Q: What is the target here, and what binder is being changed?

A: The target is a HicB-like antitoxin domain protein, of the family that neutralizes HicA toxins in bacterial toxin-antitoxin systems. The binder is a nanobody, a single antibody domain that reaches its target mainly through three loops, CDR1 to CDR3. Every structure and every binding outcome discussed here comes from computation; none has been measured in a laboratory.

Q: These are the two starting sequences, with residues counted straight along each chain.

Target: MDIISFPVLISKEGKWFVACCPMLDIATQGRTEEEVKENMADLIEEYMQDQNTEKPDWESILSTSVTMTSIPVNIRGVYRGTKTSPSITT
Starting binder: QVKLQESGGGLVQPGGSLRLSCASSVPLFRFIAMGWYRQAPGKQRELVAGIRLADITNYADSVKGRFTISRDDAKNTVFLQMNSLTTEDTAVYYCNAAPAHKSSSDDYWGQGTQVTVSS

The two are predicted to dock like this:
């Protein structure tokens, strides 16, 4: 049994948990964090077993690193007209 | 193999309502977006309504306030509630789904269901 861990980003968007796997460019959702992890795992397994889809080679997967970071961006005027998180608004 | 099957079309008088259903052979979490398109005779197919992850919806201007898209993940079904129908809504309505990963796959399409609005 070969187990490979894929980095997955999960956000809560309204009533949904949305998951993205950037290495495979896959996104999905679920009603709980547990459900979205299960749905993502199911999608990844189907993707890897699909004979009609080209797949990344194992060297690419094993040599890839994923970094979560924050990049400041000057967004002139955009926040004045939107209802966003207070932490984004100055 | 993914299959989409529309139902709920038919003949209705102006001002009436219909609800279209699109049943998927796979769970809806396998799609990043689903929607309804329509094509009237002699016209190009146009987007009517879409629903994306997090229930983000969009509508054509001509149907805003009259049509509502929704989904029922337990039934693997997407709906289009059509109210206040006019003769300009007469078309074949197609269900569309975009796969969660689009490497070598195109969108999926249903066969279409006819909606006719006429006195």
């Amino acid at each position: 049994m070969d187990i490979i861990s894929f980095p997955v980003l999960i956000s809560k968007e309204g009533k949904w948990f949305v998951a993205c796997c950037p290495m495979l460019d896959i996104a999905t959702q679920g009603r709980t964090e547990e459900e979205v992890k299960e749905n993502m795992a199911d999608l990844i397994e189907e993707y890897m077993q699909d004979q009609n889809t080209e797949k990344p080679d194992w060297e690419s997967i094993l040599s890839t690193s994923v970094t979560m970071t924050s990049i400041p961006v000057n967004i002139r005027g955009v926040y004045r007209g939107t209802k966003t998180s207070p932490s984004i608004t100055t | 193999q993914v299959k989409l099957q529309e139902s709920g079309g038919g003949l209705v008088q102006p001002g009436g309502s219909l609800r279209l259903s699109c049943a998927s052979s796979v769970p809806l979490f396998r799609f990043i977006a689903m929607g309804w398109y329509r094509q009237a005779p002699g016209k190009q197919r146009e987007l009517v309504a879409g629903i994306r992850l997090a229930d983000i919806t969009n509508y054509a201007d001509s149907v805003k306030g009259r049509f509502t898209i929704s989904r029922d993940d337990a039934k693997n079904t997407v709906f289009l509630q059509m109210n206040s129908l006019t003769t300009e809504d007469t078309a074949v309505y197609y269900c569309n789904a975009a796969p969660a990963h689009k490497s070598s796959s195109d969108d999926y399409w249903g066969q279409g269901t006819q909606v006719t609005v006429s006195s």

Q: What does the site look like, and how does the starting design sit on it?

A: The site joins one face of a target helix (N39, D42, L43, E46, Y47) to neighboring strands (including E13, W16 and A27 to Q29). It is mixed: greasy patches ringed by charge, much of it negative. In the starting model, CDR1 lies on the helix, CDR2 on the strands, and CDR3 reaches I26, L43 and Y47. This design is the first incumbent, and each candidate is compared with the incumbent of its moment.

Q: The first candidate carries D55Y, in CDR2. What is at stake?

A: D55 forms a salt bridge with the target's K15 and both hydrogen-bonds to and packs against W16. With tyrosine there, the candidate is predicted to bind far more weakly, and the incumbent stays. The model gives no reliable placement for Y55, so its contacts can't be read. A likely reason is the lost negative charge opposite K15.

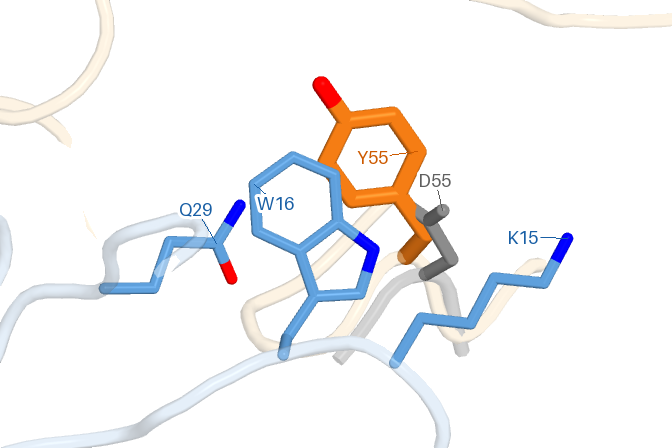
Close-up of D55Y, with the old side chain gray, the new one orange and the target's K15, W16 and Q29 blue. The close-ups each come from a single predicted structure, whose polar contacts are dashed; the text follows the consensus of the predictions, so the two can differ.

Q: Next is H101R, in CDR3. What does the histidine do?

A: H101 packs against the target's I26 and Y47. The substitution leaves predicted binding about the same, so the incumbent is kept. R101 packs on the same two residues, which fits the flat result. The binder's S103 also picks up a hydrogen bond to D25, with no visible benefit overall.

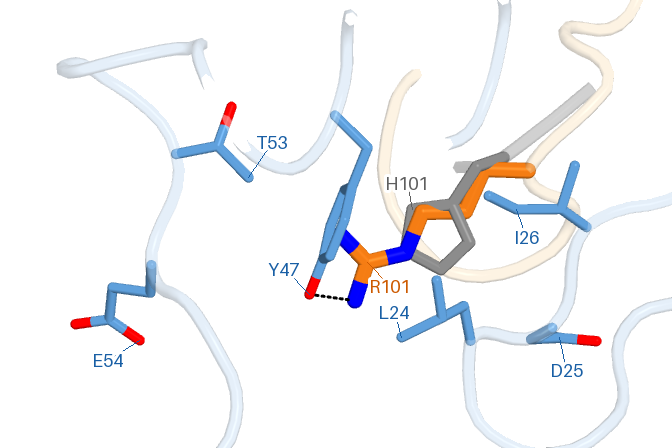
Close-up of H101R near the target's L24, D25, I26, Y47, T53 and E54.

Q: Now two substitutions together: L53M in CDR2 and H101G in CDR3.

A: L53 packs on the target's A27, T28 and Q29, while H101 covers I26 and Y47. The pair is predicted to bind far more weakly and is dropped. Neither new residue is placed with confidence. Glycine has no side chain to cover I26 and Y47, which may contribute, but the pair can't show how much each change matters.

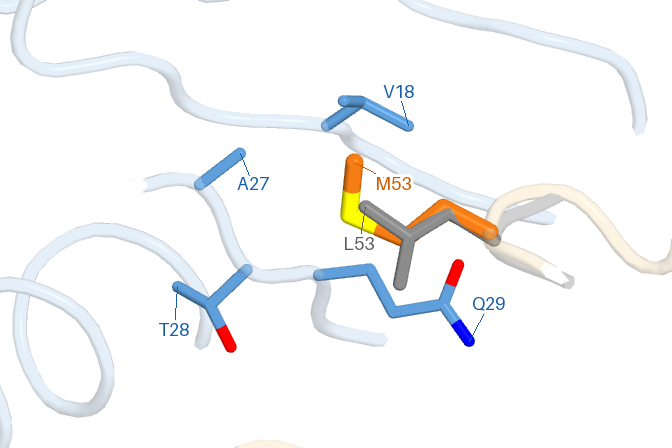
Close-up of L53M beside the target's V18, A27, T28 and Q29.

Q: Another pair, both in CDR1: F29N and R30K.

A: F29 packs on the target's N39, D42 and L43, and its backbone hydrogen-bonds to T28. R30 makes salt bridges with D42 and E46 and packs on L43. This candidate is predicted to bind more weakly, so the incumbent remains. The new contacts are unresolved. Lysine keeps the positive charge, so the loss of a large aromatic ring at 29 is the likelier problem, though the pair doesn't prove it.

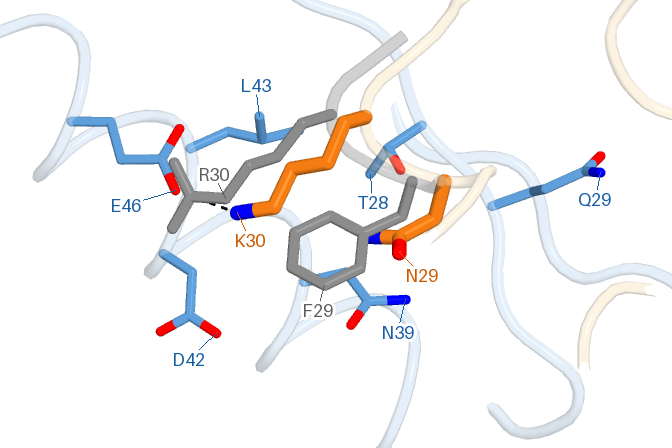
Close-up of F29N and R30K over the target's T28, Q29, N39, D42, L43 and E46.

Q: What about I32R, also in CDR1?

A: I32 only grazes the target's A27. With arginine, the design is predicted to bind more tightly, and it becomes the new incumbent. R32 forms a salt bridge with D25 and a hydrogen bond to that residue's backbone. The probable gain is a positive charge meeting a negative one where the old side chain did little.

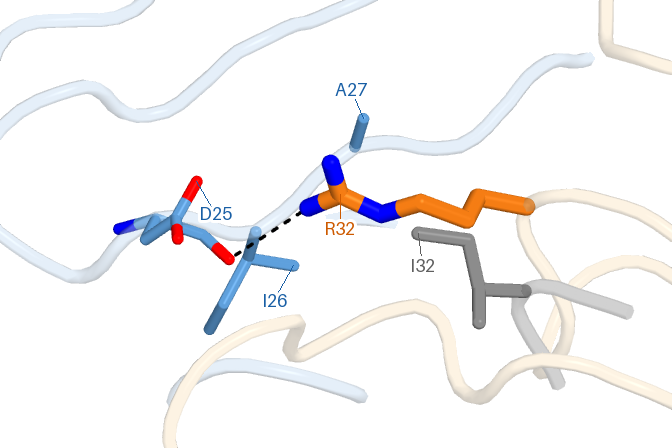
Close-up of I32R next to the target's D25, I26 and A27.

Q: On that R32 design, F29G is combined with D55K.

A: F29 still packs on the target's N39 and L43 and holds T28 through its backbone; D55 still pairs with K15 and engages W16. The candidate is predicted to bind far more weakly and is not carried forward. Neither replacement has a trustworthy position. Glycine removes the aromatic ring, and K55 would set positive charge against K15. Either could hurt, and the two effects can't be separated.

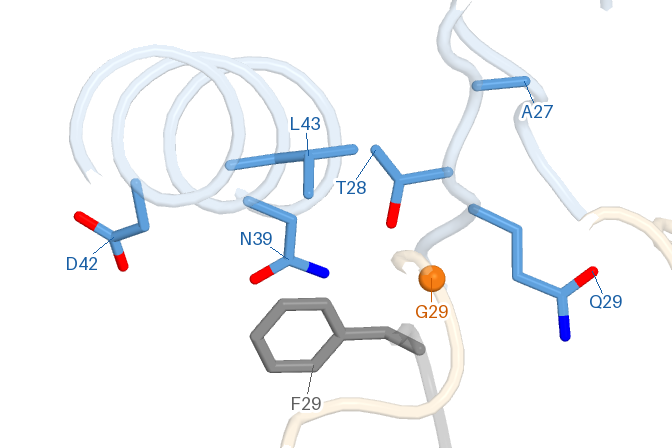
Close-up of F29G near the target's A27, T28, Q29, N39, D42 and L43.

Q: Then R30S with G35T, both in CDR1?

A: R30 bridges the target's D42 and E46 and packs on L43, whereas G35 has no steady contact with the target. Predicted binding is far weaker, and the R32 design stays in place. The model can't settle either new residue. Serine carries no charge to answer the two acids, a plausible cause, but G35T may share the blame.

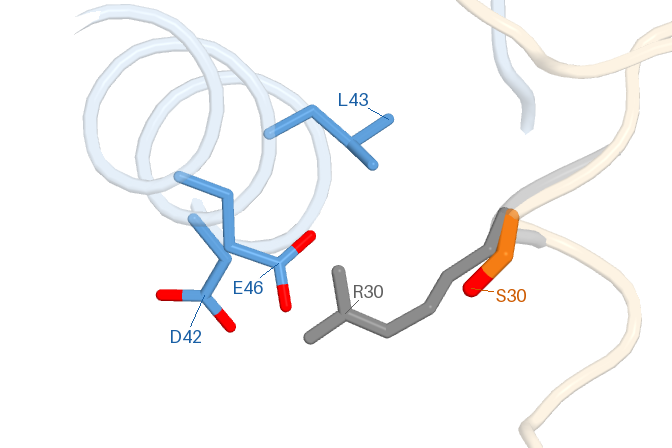
Close-up of R30S facing the target's D42, L43 and E46.

Q: Position 101 returns, this time as H101Y.

A: In the incumbent, H101 packs on the target's I26 and Y47 and hydrogen-bonds to the backbone of L24. The tyrosine version is predicted to bind more tightly and takes over as incumbent. Y101 packs on I26, L43, E46, Y47 and T53 and hydrogen-bonds to E46 and D50. Nearby, S103 packs on N52 and S104 hydrogen-bonds to it, while R30 loses its salt bridge with D42. A larger aromatic ring with a polar hydroxyl seems to suit this partly greasy, partly polar spot.

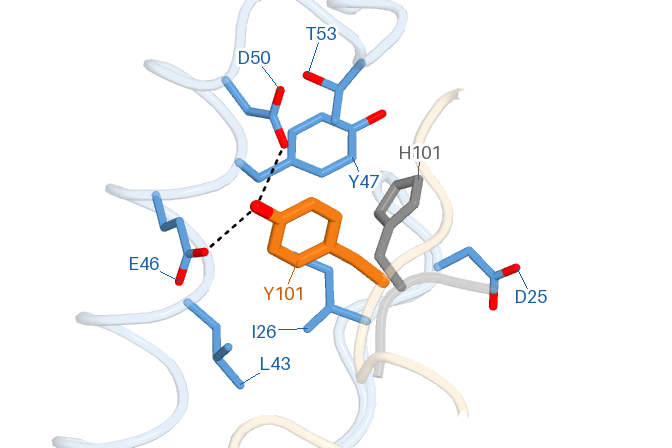
Close-up of H101Y among the target's I26, L43, E46, Y47, D50, T53 and D25.

Q: With Y101 in the incumbent, what of Y101K?

A: The tyrosine's broad packing and its hydrogen bonds to the target's E46 and D50 are what is being exchanged. The candidate is predicted to bind more weakly, so Y101 stays. The binder shifts, and K101 packs only on I26 and Y47, with a hydrogen bond to the backbone of L24. K102 gains contacts with D25, but S103 and S104 lose theirs with N52. Lysine has no aromatic ring to spread over the patch, which may explain the drop.

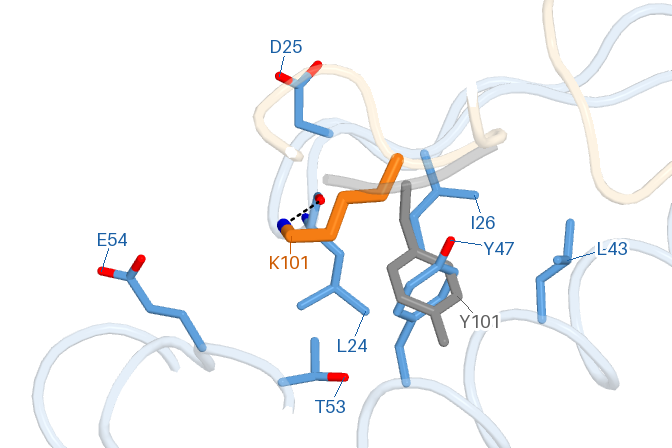
Close-up of Y101K near the target's L24, D25, I26, L43, Y47, T53 and E54.

Q: Two places further along CDR3, S103D?

A: S103 packs on the target's N52. With aspartate, the design is predicted to bind more weakly, and the incumbent holds. D103 makes only marginal contact with N52 and T53; Y101 loses its hydrogen bond to E46, and S104 loses its backbone pairing with N52. An added negative charge near the acidic D50 and E46 is probably unwelcome.

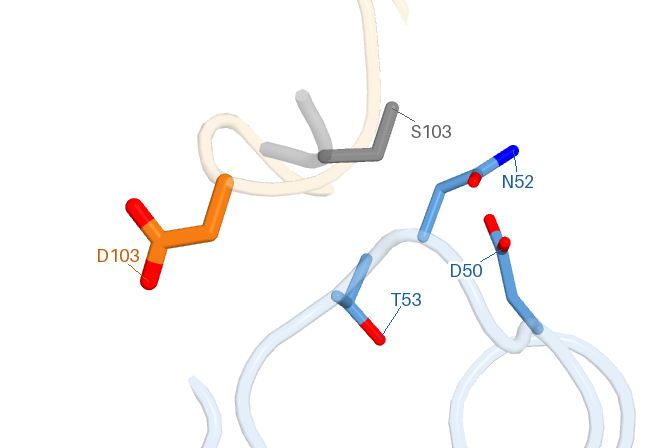
Close-up of S103D by the target's D50, N52 and T53.

Q: A pair across two loops: R30N in CDR1 and A100F in CDR3.

A: R30 now packs on the target's L43 and bridges E46. A100 also packs on L43 and pairs backbone to backbone with A27. This candidate is predicted to bind far more weakly and is set aside. No dependable arrangement emerges for either residue. Asparagine lacks arginine's charge, and phenylalanine is much bulkier than alanine; the result doesn't say which matters more.

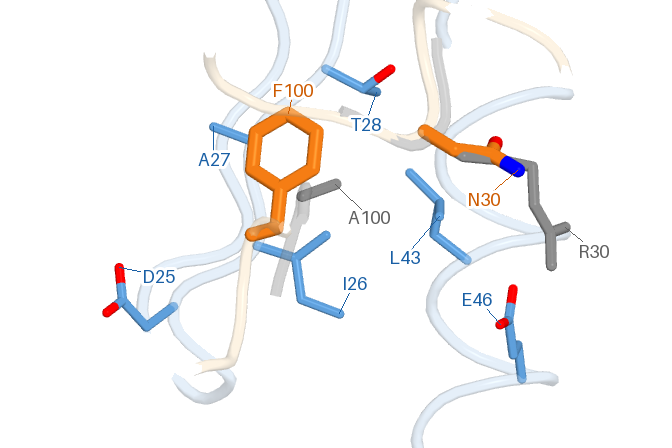
Close-up of A100F and R30N, laid onto the earlier design's pose, with the target's D25, I26, A27, T28, L43 and E46.

Q: L53M again, now with S103P?

A: L53 packs on the target's A27, T28 and Q29, and S103 on N52. The double substitution is predicted to bind far more weakly, leaving the incumbent unchanged. The model is unsure where both new residues go. Since leucine and methionine are both greasy, the contacts offer no clear explanation, and the two changes remain entangled.

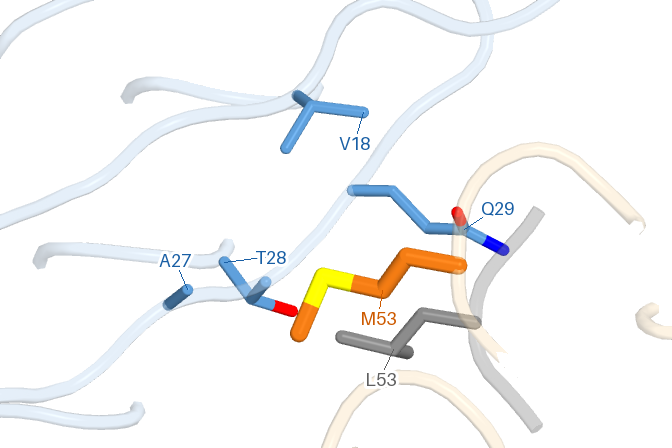
Close-up of L53M against the target's V18, A27, T28 and Q29.

Q: And F29L together with D55T?

A: F29 packs on the target's N39 and L43, with its backbone bonded to T28; D55 hydrogen-bonds to and packs on W16. The pair is predicted to bind far more weakly and goes no further. Neither side chain has a confident placement. Leucine is greasy but not aromatic, and threonine is uncharged, so both swaps give something up, in unknown proportion.

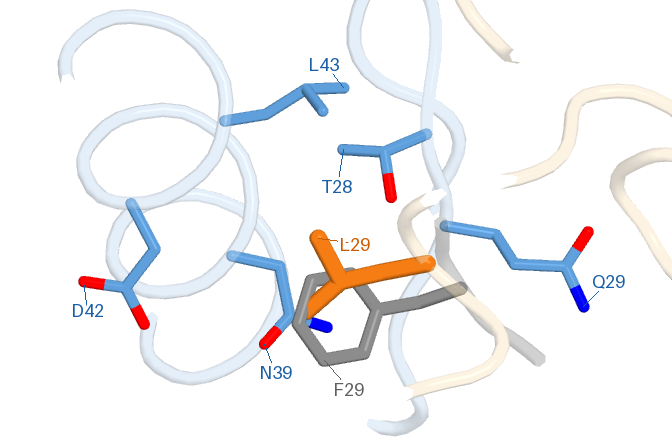
Close-up of F29L near the target's T28, Q29, N39, D42 and L43.

Q: D55P tests position 55 alone.

A: Here D55 hydrogen-bonds to the target's W16 and packs on it. With proline, predicted binding is far weaker, so D55 is retained. P55 still packs on W16, but the hydrogen bond is gone, and Y101 loses its bond to E46. Packing alone appears not to replace aspartate's polar, charged group.

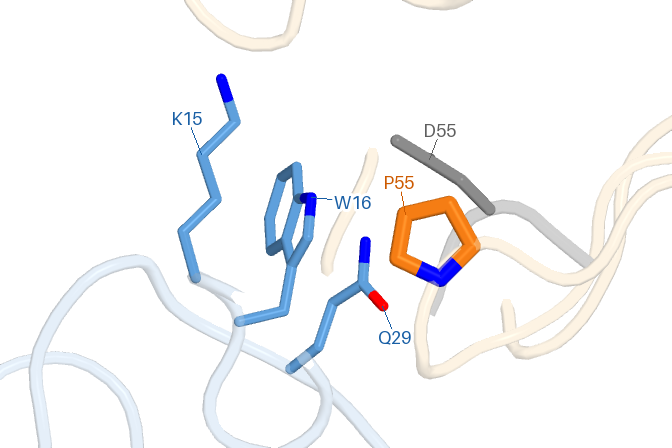
Close-up of D55P beside the target's K15, W16 and Q29.

Q: What if the arginine at 32 becomes tyrosine, R32Y?

A: R32 holds the target's D25 by a salt bridge and a hydrogen bond to its backbone. The substitution is predicted to bind far more weakly, and R32 remains. Y32 can't be placed reliably, but it has no positive charge to offer D25, which is the likely loss.

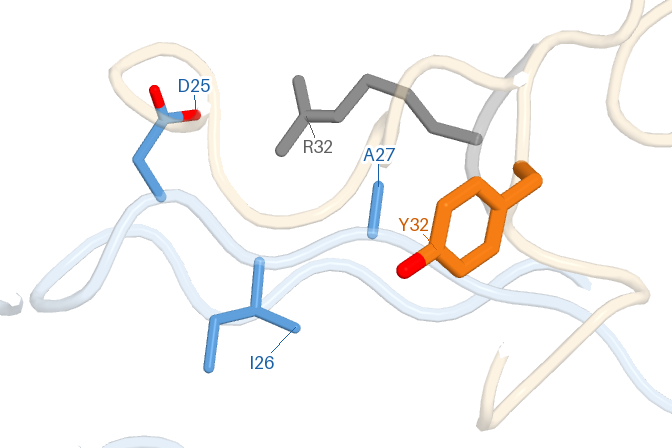
Close-up of R32Y, laid onto the earlier design's pose, by the target's D25, I26 and A27.

Q: Another CDR1 pair: F29Y with R30K.

A: F29 packs on the target's N39 and L43 and bonds to T28 through its backbone; R30 packs on L43 and bridges E46. Together the changes are predicted to bind more tightly, making this the new incumbent. Y29 keeps all of F29's contacts and adds a hydrogen bond to D42, while K30 bridges both D42 and E46. Retaining the ring and the positive charge while adding a hydroxyl plausibly helps, though the pair doesn't divide the credit.

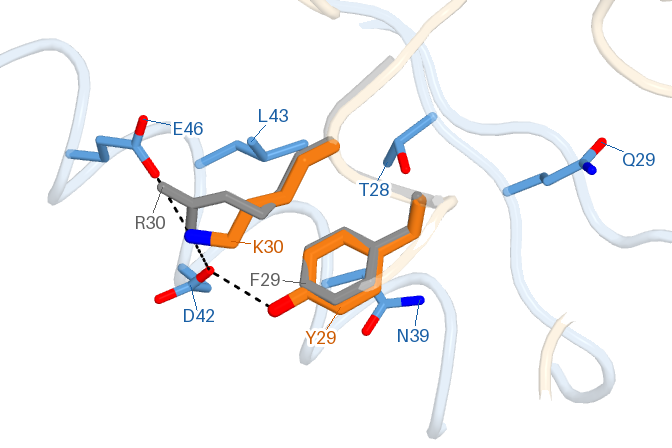
Close-up of F29Y and R30K over the target's T28, Q29, N39, D42, L43 and E46.

Q: On that design, what does Y101L do?

A: Y101 packs on the target's I26, L43, E46, Y47 and T53 and hydrogen-bonds to E46 and D50. Leucine is predicted to bind more weakly, and the incumbent stands. L101 keeps most of the packing but neither hydrogen bond, since its side chain has no polar group. The binder also shifts: K102 gains a salt bridge with D25, while R32 loses its contacts there.

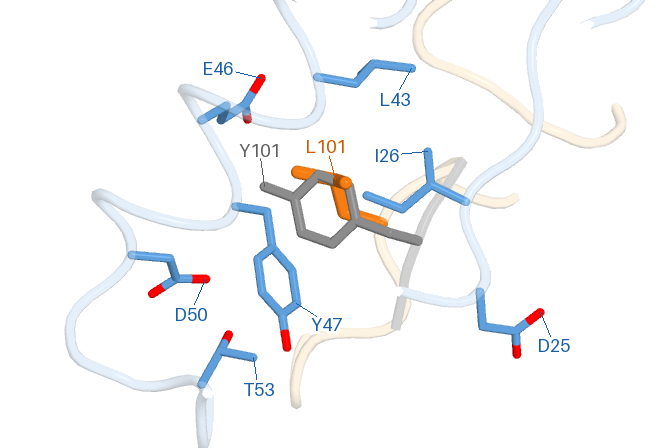
Close-up of Y101L among the target's D25, I26, L43, E46, Y47, D50 and T53.

Q: Which design finishes best?

A: The one carrying F29Y, R30K, I32R and H101Y. It is predicted to bind far more tightly than the starting design, and its modeled interface is confident.

Final binder: QVKLQESGGGLVQPGGSLRLSCASSVPLYKFRAMGWYRQAPGKQRELVAGIRLADITNYADSVKGRFTISRDDAKNTVFLQMNSLTTEDTAVYYCNAAPAYKSSSDDYWGQGTQVTVSS

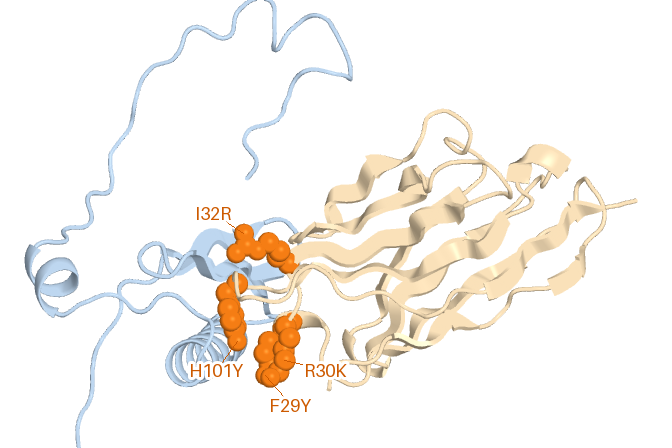
The whole final complex, target pale blue and binder pale orange, with the side chains that differ from the start as orange spheres.

Q: What, then, does this target want from a binder?

A: The predictions favor matching its acids with positive charge. Position 32 wants arginine for D25; isoleucine and tyrosine both do worse. Position 30 appears to want lysine or arginine for D42 and E46, though its uncharged variants were tried only alongside other changes. Position 29 seems to want an aromatic ring over N39 and L43, ideally with a hydroxyl near D42, again judged only from pairs.

At position 55 the need is aspartate, facing K15 and W16: tyrosine and proline each fail alone, and lysine and threonine fail in pairs. Position 101 favors tyrosine, which combines broad packing with hydrogen bonds to E46 and D50; histidine, lysine and leucine each supply only part of that. At 103, the small serine is preferred to aspartate, so extra negative charge near D50 is best avoided.

More tentatively, leucine at 53 and alanine at 100 are worth keeping, since their replacements failed only in combination.